The surface our binder covers is a mostly helical patch of acyl carrier protein, where hydrophobic side chains lie among aspartates and glutamates. The binder is a nanobody of 115 residues, and it reaches this patch with all three of its binding loops, CDR1, CDR2 and CDR3.

Here is the target: MSTVEERVKKIVCEQLGVKEGDVQLTSKFVEDLGADSLDTVELVMALEEEFETEIPDEEAEKITTVQDAIDYILANQ

And here is the starting design: QLQLVESGGGLVQAGGSMRLSCAASRNIGRYVMGWHRQAPGKQRELVAKILLNMTDYADSVKGRFTISRDNTKNTVYLQMNSLKVEDTAVYYCAARRVHSSDEYWGQGTQVTVSS

Residues are numbered sequentially along each chain, not by an antibody scheme. Every effect I describe rests on how a predictive model rates the interface, so structures and outcomes alike are computed, not measured. Each candidate makes one change to the running best, which at first is the starting design.

We begin in CDR2 with Leu52→Lys, where the leucine rests against the target's Met45. In simulations of the complex, this variant is predicted to bind far more favorably than the starting design, and it becomes the running best. The lysine keeps Met45, adds the target's Val41 and forms a salt bridge with its Asp57. It likely suits the site because its carbon chain covers hydrophobic surface while its charged tip reaches an acid.

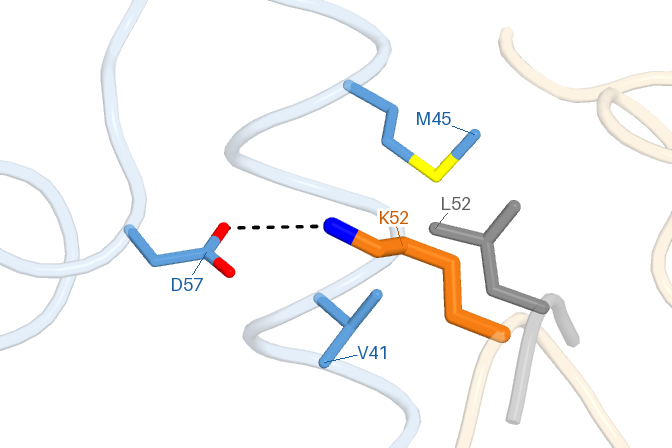
Leu52→Lys, with the old side chain in gray, the new one in orange, and the target's Val41, Met45 and Asp57 in blue. In every panel, a dashed line is a polar contact in that particular model; the discussion ignores those that don't recur across predictions.

In CDR3, Arg97→Lys replaces an arginine that pairs with the target's Glu49. Per the model, this probably lowers affinity, so the arginine stays. The lysine finds no lasting partner, although the binder's His99 now touches Glu49. Keeping the charge seems insufficient, perhaps because lysine has less reach.

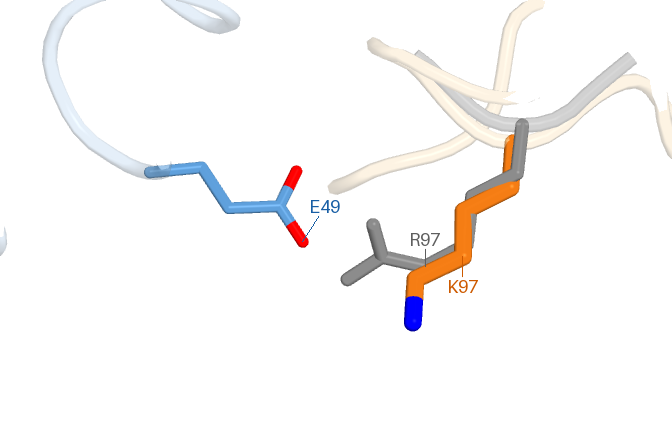
Arg97→Lys beside the target's Glu49.

Val32→Gly removes a CDR1 side chain that only grazes the target's Leu38 and Glu42. Relative to the running best, the predicted interaction is much weaker, and the model cannot place the binder with confidence. Such light contacts don't explain the loss; the valine may help hold the loops in shape.

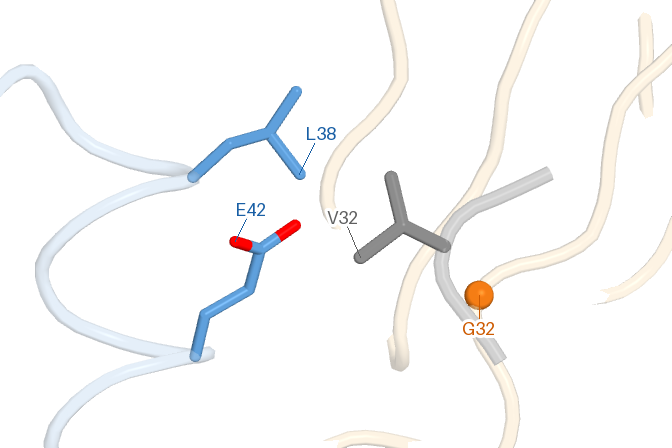
Val32→Gly near the target's Leu38 and Glu42.

Now consider Thr55→Pro in CDR2, where the threonine brushes the target's Leu38. In simulations, this variant is predicted to bind about as favorably as the running best, and we keep the threonine. Proline makes no persistent contact, which suggests that the original touch contributes little.

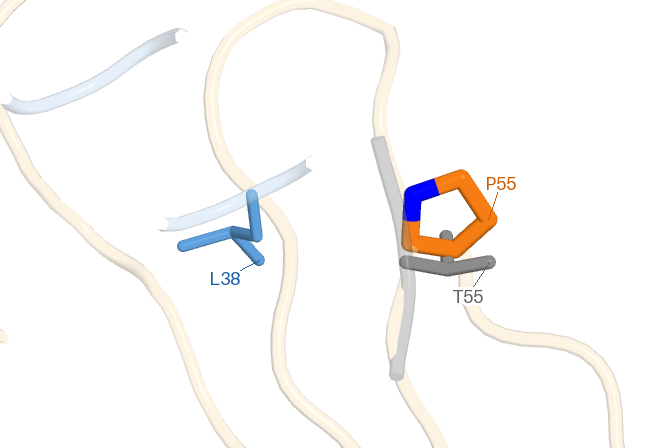
Thr55→Pro with the target's Leu38.

Arg30→Asn changes a CDR1 arginine that hydrogen-bonds to the backbone of the target's Met45, lies against Met45 and Glu49, and forms salt bridges with Glu48 and Glu49. The model suggests that affinity falls, and the change is dropped. Asparagine retains only a faint contact with Met45. Short and neutral, it presumably cannot replace the arginine's hold on the acids.

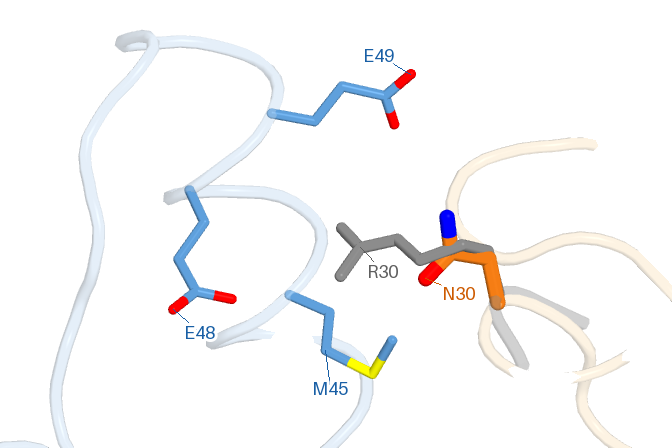
Arg30→Asn with the target's Met45, Glu48 and Glu49.

With Val32→His, a larger, polar ring replaces the valine at the edge of the target's Leu38 and Glu42. Compared with the running best, the computed interaction is far weaker. No reliable arrangement of the complex emerges, so I can only infer that the ring fits poorly in the valine's space.

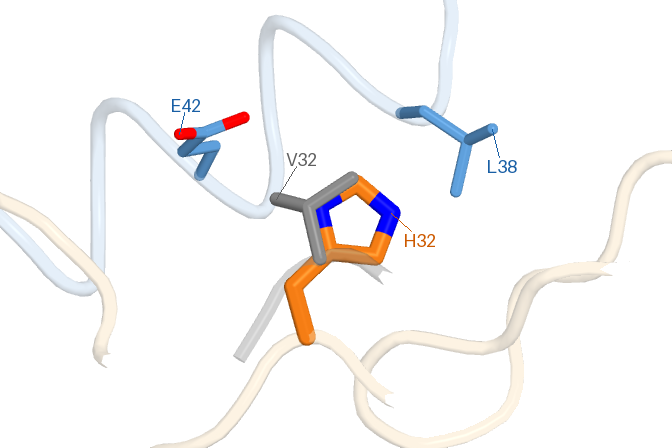
Val32→His next to the target's Leu38 and Glu42.

Lys52→Arg exchanges one positive side chain for another, where the lysine spans the target's Val41 and Met45 and pairs with Asp57. This variant is predicted to bind less favorably than the running best, so lysine remains. Yet arginine keeps all those partners and adds a salt bridge to the target's Glu48. The contacts don't account for this result, though the bulkier tip may be harder to accommodate.

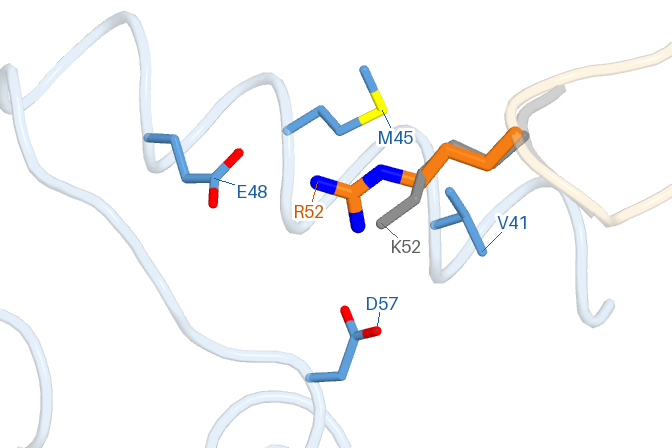
Lys52→Arg among the target's Val41, Met45, Glu48 and Asp57.

Next door, Leu51→Asp replaces a leucine nestled among the target's Leu38, Val41, Glu42 and Met45. According to the model, affinity probably drops sharply, and the binder's placement becomes uncertain. The likely cost is lost hydrophobic packing, compounded by a negative charge near Glu42.

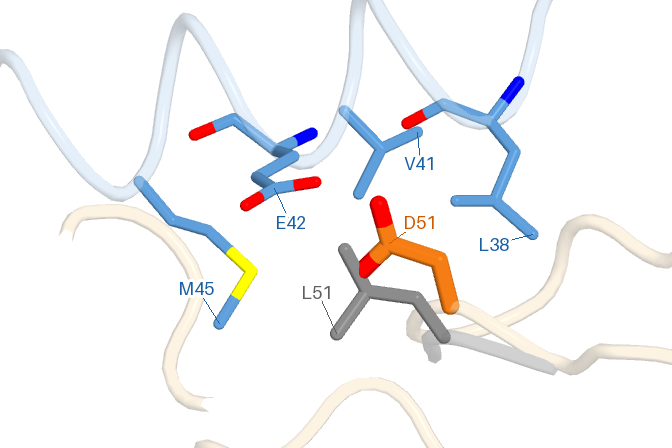
Leu51→Asp laid onto the earlier design's pose, with the target's Leu38, Val41, Glu42 and Met45.

Also in CDR2 is Lys49→Asn. This lysine pairs with the target's Asp36 in the starting design, but in the running best it simply leans on Leu38. The change makes the predicted interaction much weaker and leaves no trustworthy structure to inspect. Either the lysine's length or its charge could matter here, and asparagine gives up both.

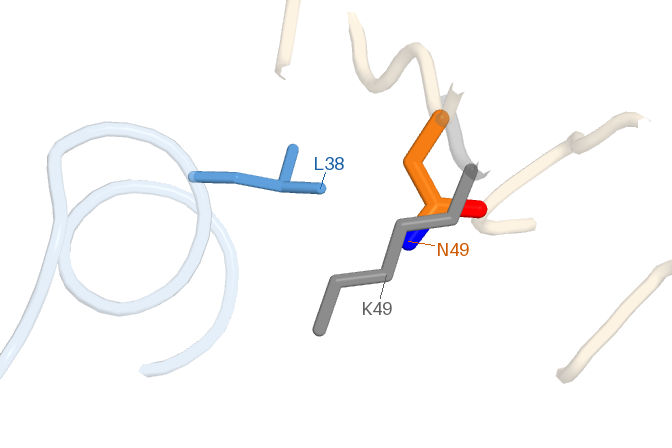
Lys49→Asn beside the target's Leu38.

Val98→Pro alters a CDR3 residue that sits against the target's Glu42, Met45 and Ala46. From the simulations, the variant is expected to bind far less favorably than the running best, with no well-defined binding mode. Proline restricts the backbone and removes its amide hydrogen, which may disturb a close fit against the helix.

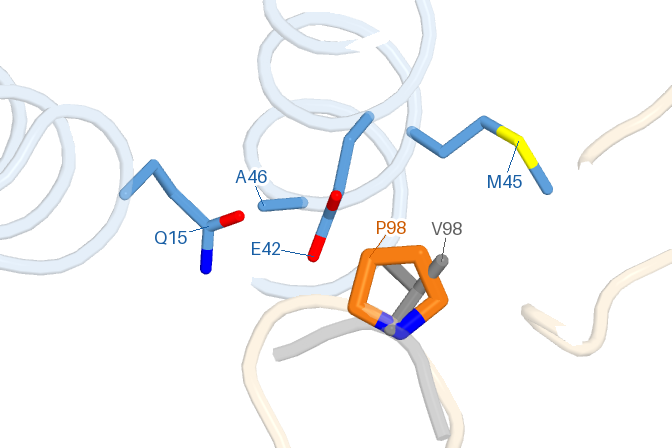
Val98→Pro with the target's Gln15, Glu42, Met45 and Ala46.

Further along that loop, Ser100→Tyr replaces a serine with no regular contact on the target. Per the model, this probably boosts affinity, and the running best now carries Leu52→Lys + Ser100→Tyr. The tyrosine just reaches the target's Glu49, and the binder's His99 settles against that same residue. The benefit may therefore be partly indirect, with the ring helping to position its neighbor.

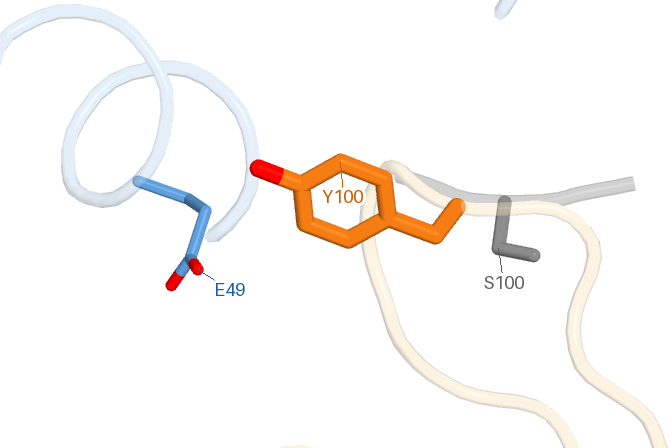
Ser100→Tyr near the target's Glu49.

Val32→Thr keeps the branched shape but trades a methyl for a hydroxyl. In the running best, the valine has just a glancing contact with the target's Glu42. The modelled interaction becomes far weaker, and the complex has no dependable geometry. Taken with glycine and histidine, this suggests that both the size and the nonpolar character of valine matter, possibly for packing within the binder.

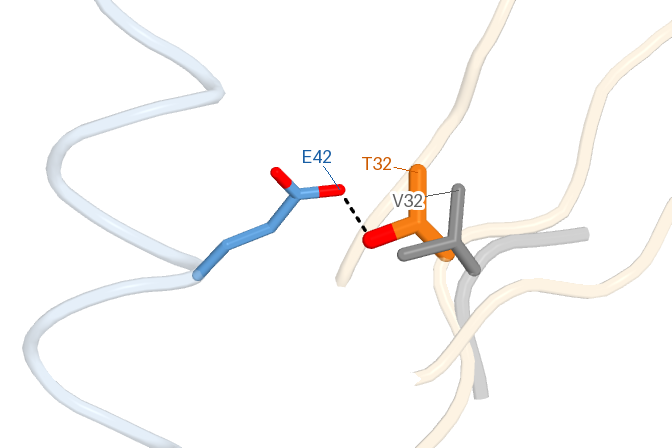
Val32→Thr beside the target's Glu42.

Asp56→Pro removes a negative charge in CDR2 that sits close to another, the target's Asp36. In simulations, this variant is predicted to bind far less favorably than the running best. The proline does lie against the target's Leu38, and the like charges no longer meet, so the contacts offer no explanation. A distorted backbone is one possibility.

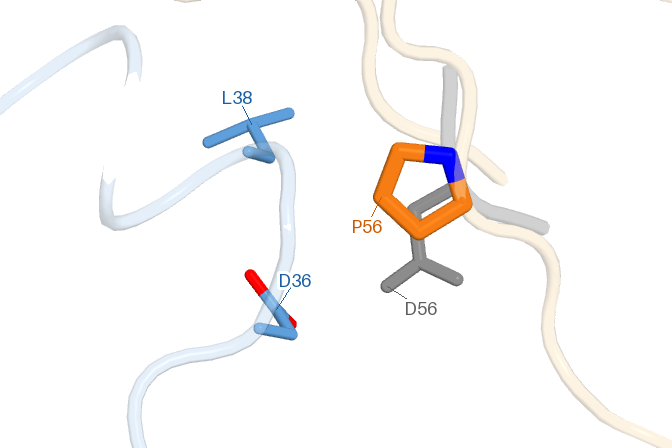
Asp56→Pro with the target's Asp36 and Leu38.

Asp56→Ser takes the same charge away from the target's Asp36 with a small polar side chain. The model indicates that affinity is probably about unchanged, and the aspartate stays. Serine lightly touches both Asp36 and Leu38 on the target. Apparently the repulsion costs little, and the preceding loss has more to do with proline itself.

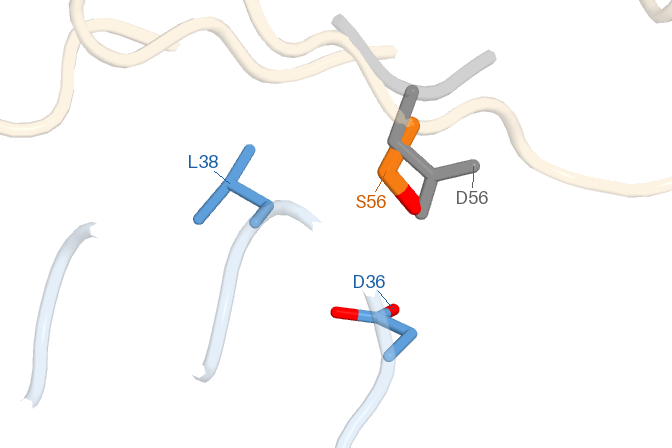
Asp56→Ser with the target's Asp36 and Leu38.

Back in CDR3, Arg96→Lys changes the residue that forms a salt bridge with the target's Glu42. Relative to the running best, the interaction is predicted to be much weaker, and the model no longer settles on a convincing complex. Since the charge is preserved, arginine's reach or its flat, hydrogen-bonding tip is probably what counts.

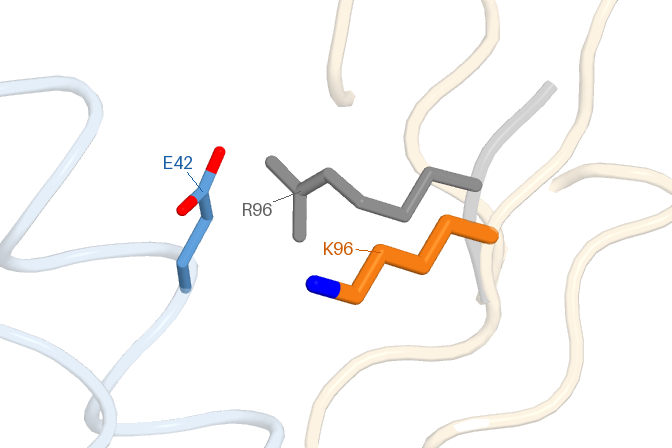
Arg96→Lys next to the target's Glu42.

Leu51→Met puts a different hydrophobic residue where leucine meets the target's Leu38, Val41, Glu42 and Met45. The variant is predicted to bind far less favorably, and where it would sit is unclear. With aspartate and methionine both disfavored, the site seems to call for leucine's branched shape as well as its hydrophobicity.

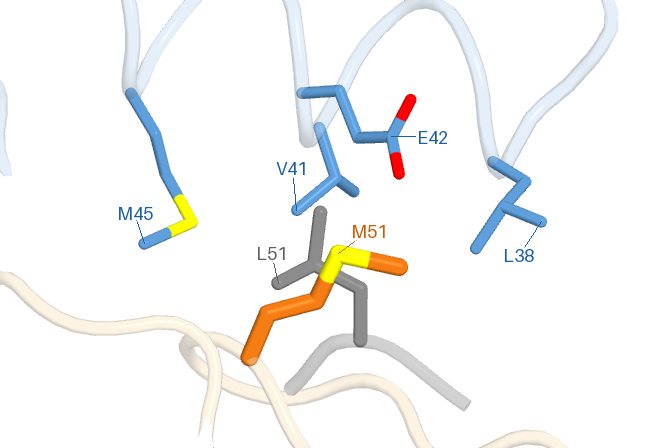
Leu51→Met among the target's Leu38, Val41, Glu42 and Met45.

Val98→Phe brings an aromatic ring to the spot where valine contacts the target's Glu42, Met45 and Ala46. Per the model, this probably lowers affinity a great deal, and no credible docking results. Alongside the proline candidate, it points to a snug site suited to a compact side chain on an ordinary backbone.

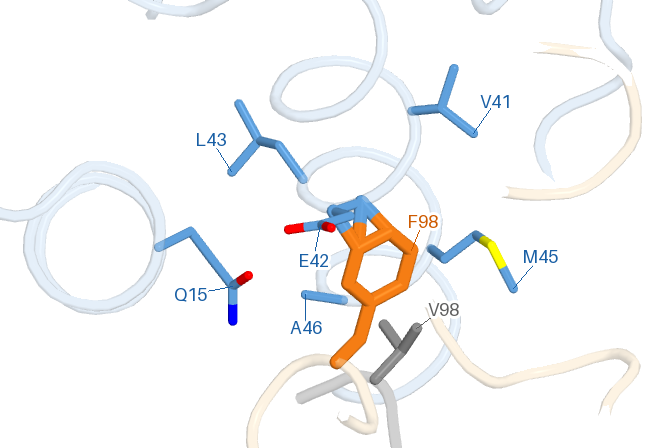
Val98→Phe with nearby target residues, including Glu42, Met45 and Ala46.

His99→Tyr changes a CDR3 histidine that touches the target's Ile11, Ala46, Glu49 and Glu50 and hydrogen-bonds to Glu50. The predicted interaction is stronger, and this candidate becomes the running best. Tyrosine has the same partners, hydrogen bond included, so the contacts alone don't tell us why. Its longer ring system may fill the space better or present its hydroxyl to Glu50 at a better angle.

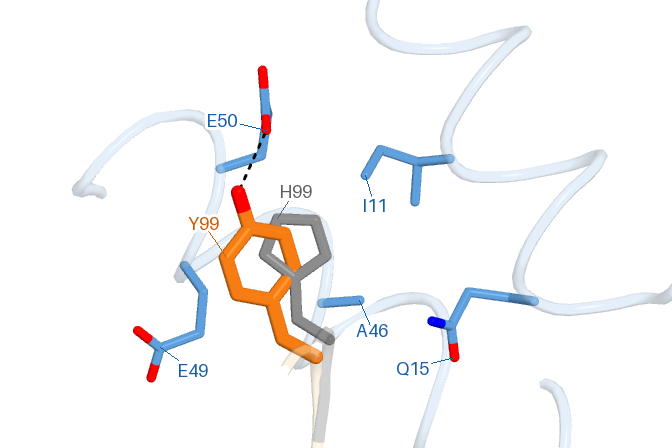
His99→Tyr with the target's Ile11, Gln15, Ala46, Glu49 and Glu50.

Gly29→Leu adds a side chain in CDR1, where glycine skims the target's Met45. From the simulations, this variant is expected to bind about as favorably as the running best, and it is not carried forward. Leucine makes the same marginal contact, so its added bulk probably lies away from the interface.

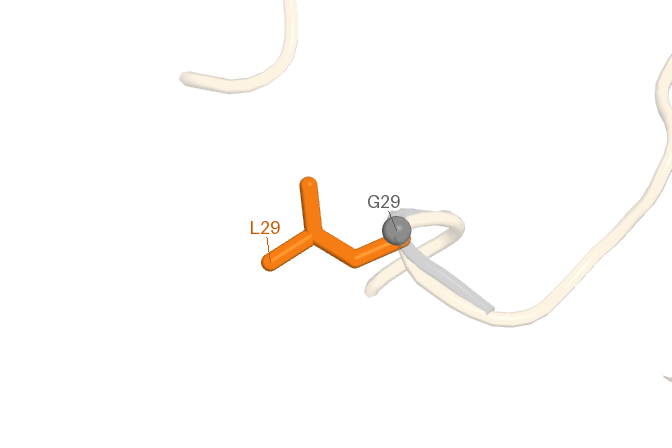
Gly29→Leu, with no target residue close enough to be drawn.

The best design overall is therefore Leu52→Lys + His99→Tyr + Ser100→Tyr. It is predicted to bind far more favorably than the starting design, and the model is confident about its interface.

Here is its sequence: QLQLVESGGGLVQAGGSMRLSCAASRNIGRYVMGWHRQAPGKQRELVAKILKNMTDYADSVKGRFTISRDNTKNTVYLQMNSLKVEDTAVYYCAARRVYYSDEYWGQGTQVTVSS

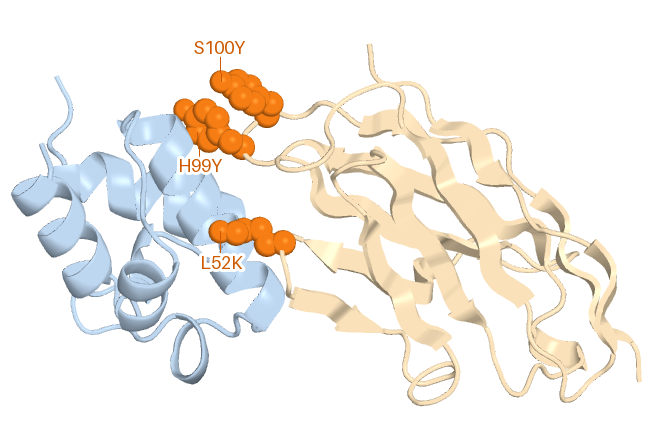
The whole final complex, with the target in pale blue, the binder in pale orange, and the side chains that differ from the start as orange spheres.

So what does this target want from a binder? The predictions favor closely fitted nonpolar side chains over its Leu38, Val41, Met45 and Ala46. On the binder, that means leucine at 51 and valine at 98, with valine at 32 in what may be a supporting role. The binder's Met54 also covers part of this patch, though no candidate tests it.

Around that center, they favor particular positive residues: Arg30 for the target's Glu48 and Glu49, Arg96 for its Glu42, and Lys52 for its Asp57. The binder's Lys49 and Arg97 are also preferred to the replacements tried, although neither keeps its starting salt bridge in the final complex. In CDR3, tyrosine is favored at 99, where it hydrogen-bonds to the target's Glu50, and at 100, on the fringe of the interface.

The changes tried at binder positions 29 and 55 make little predicted difference, as does serine at 56. The predictions argue against proline at 56 or 98, a large ring at 98, an acid at 51, and glycine or histidine at 32. They also discourage swaps that look conservative: methionine for Leu51, threonine for Val32, and exchanging lysine and arginine at 52, 96 or 97. On this surface, the model favors a specific side-chain shape along with matching charge or hydrophobicity.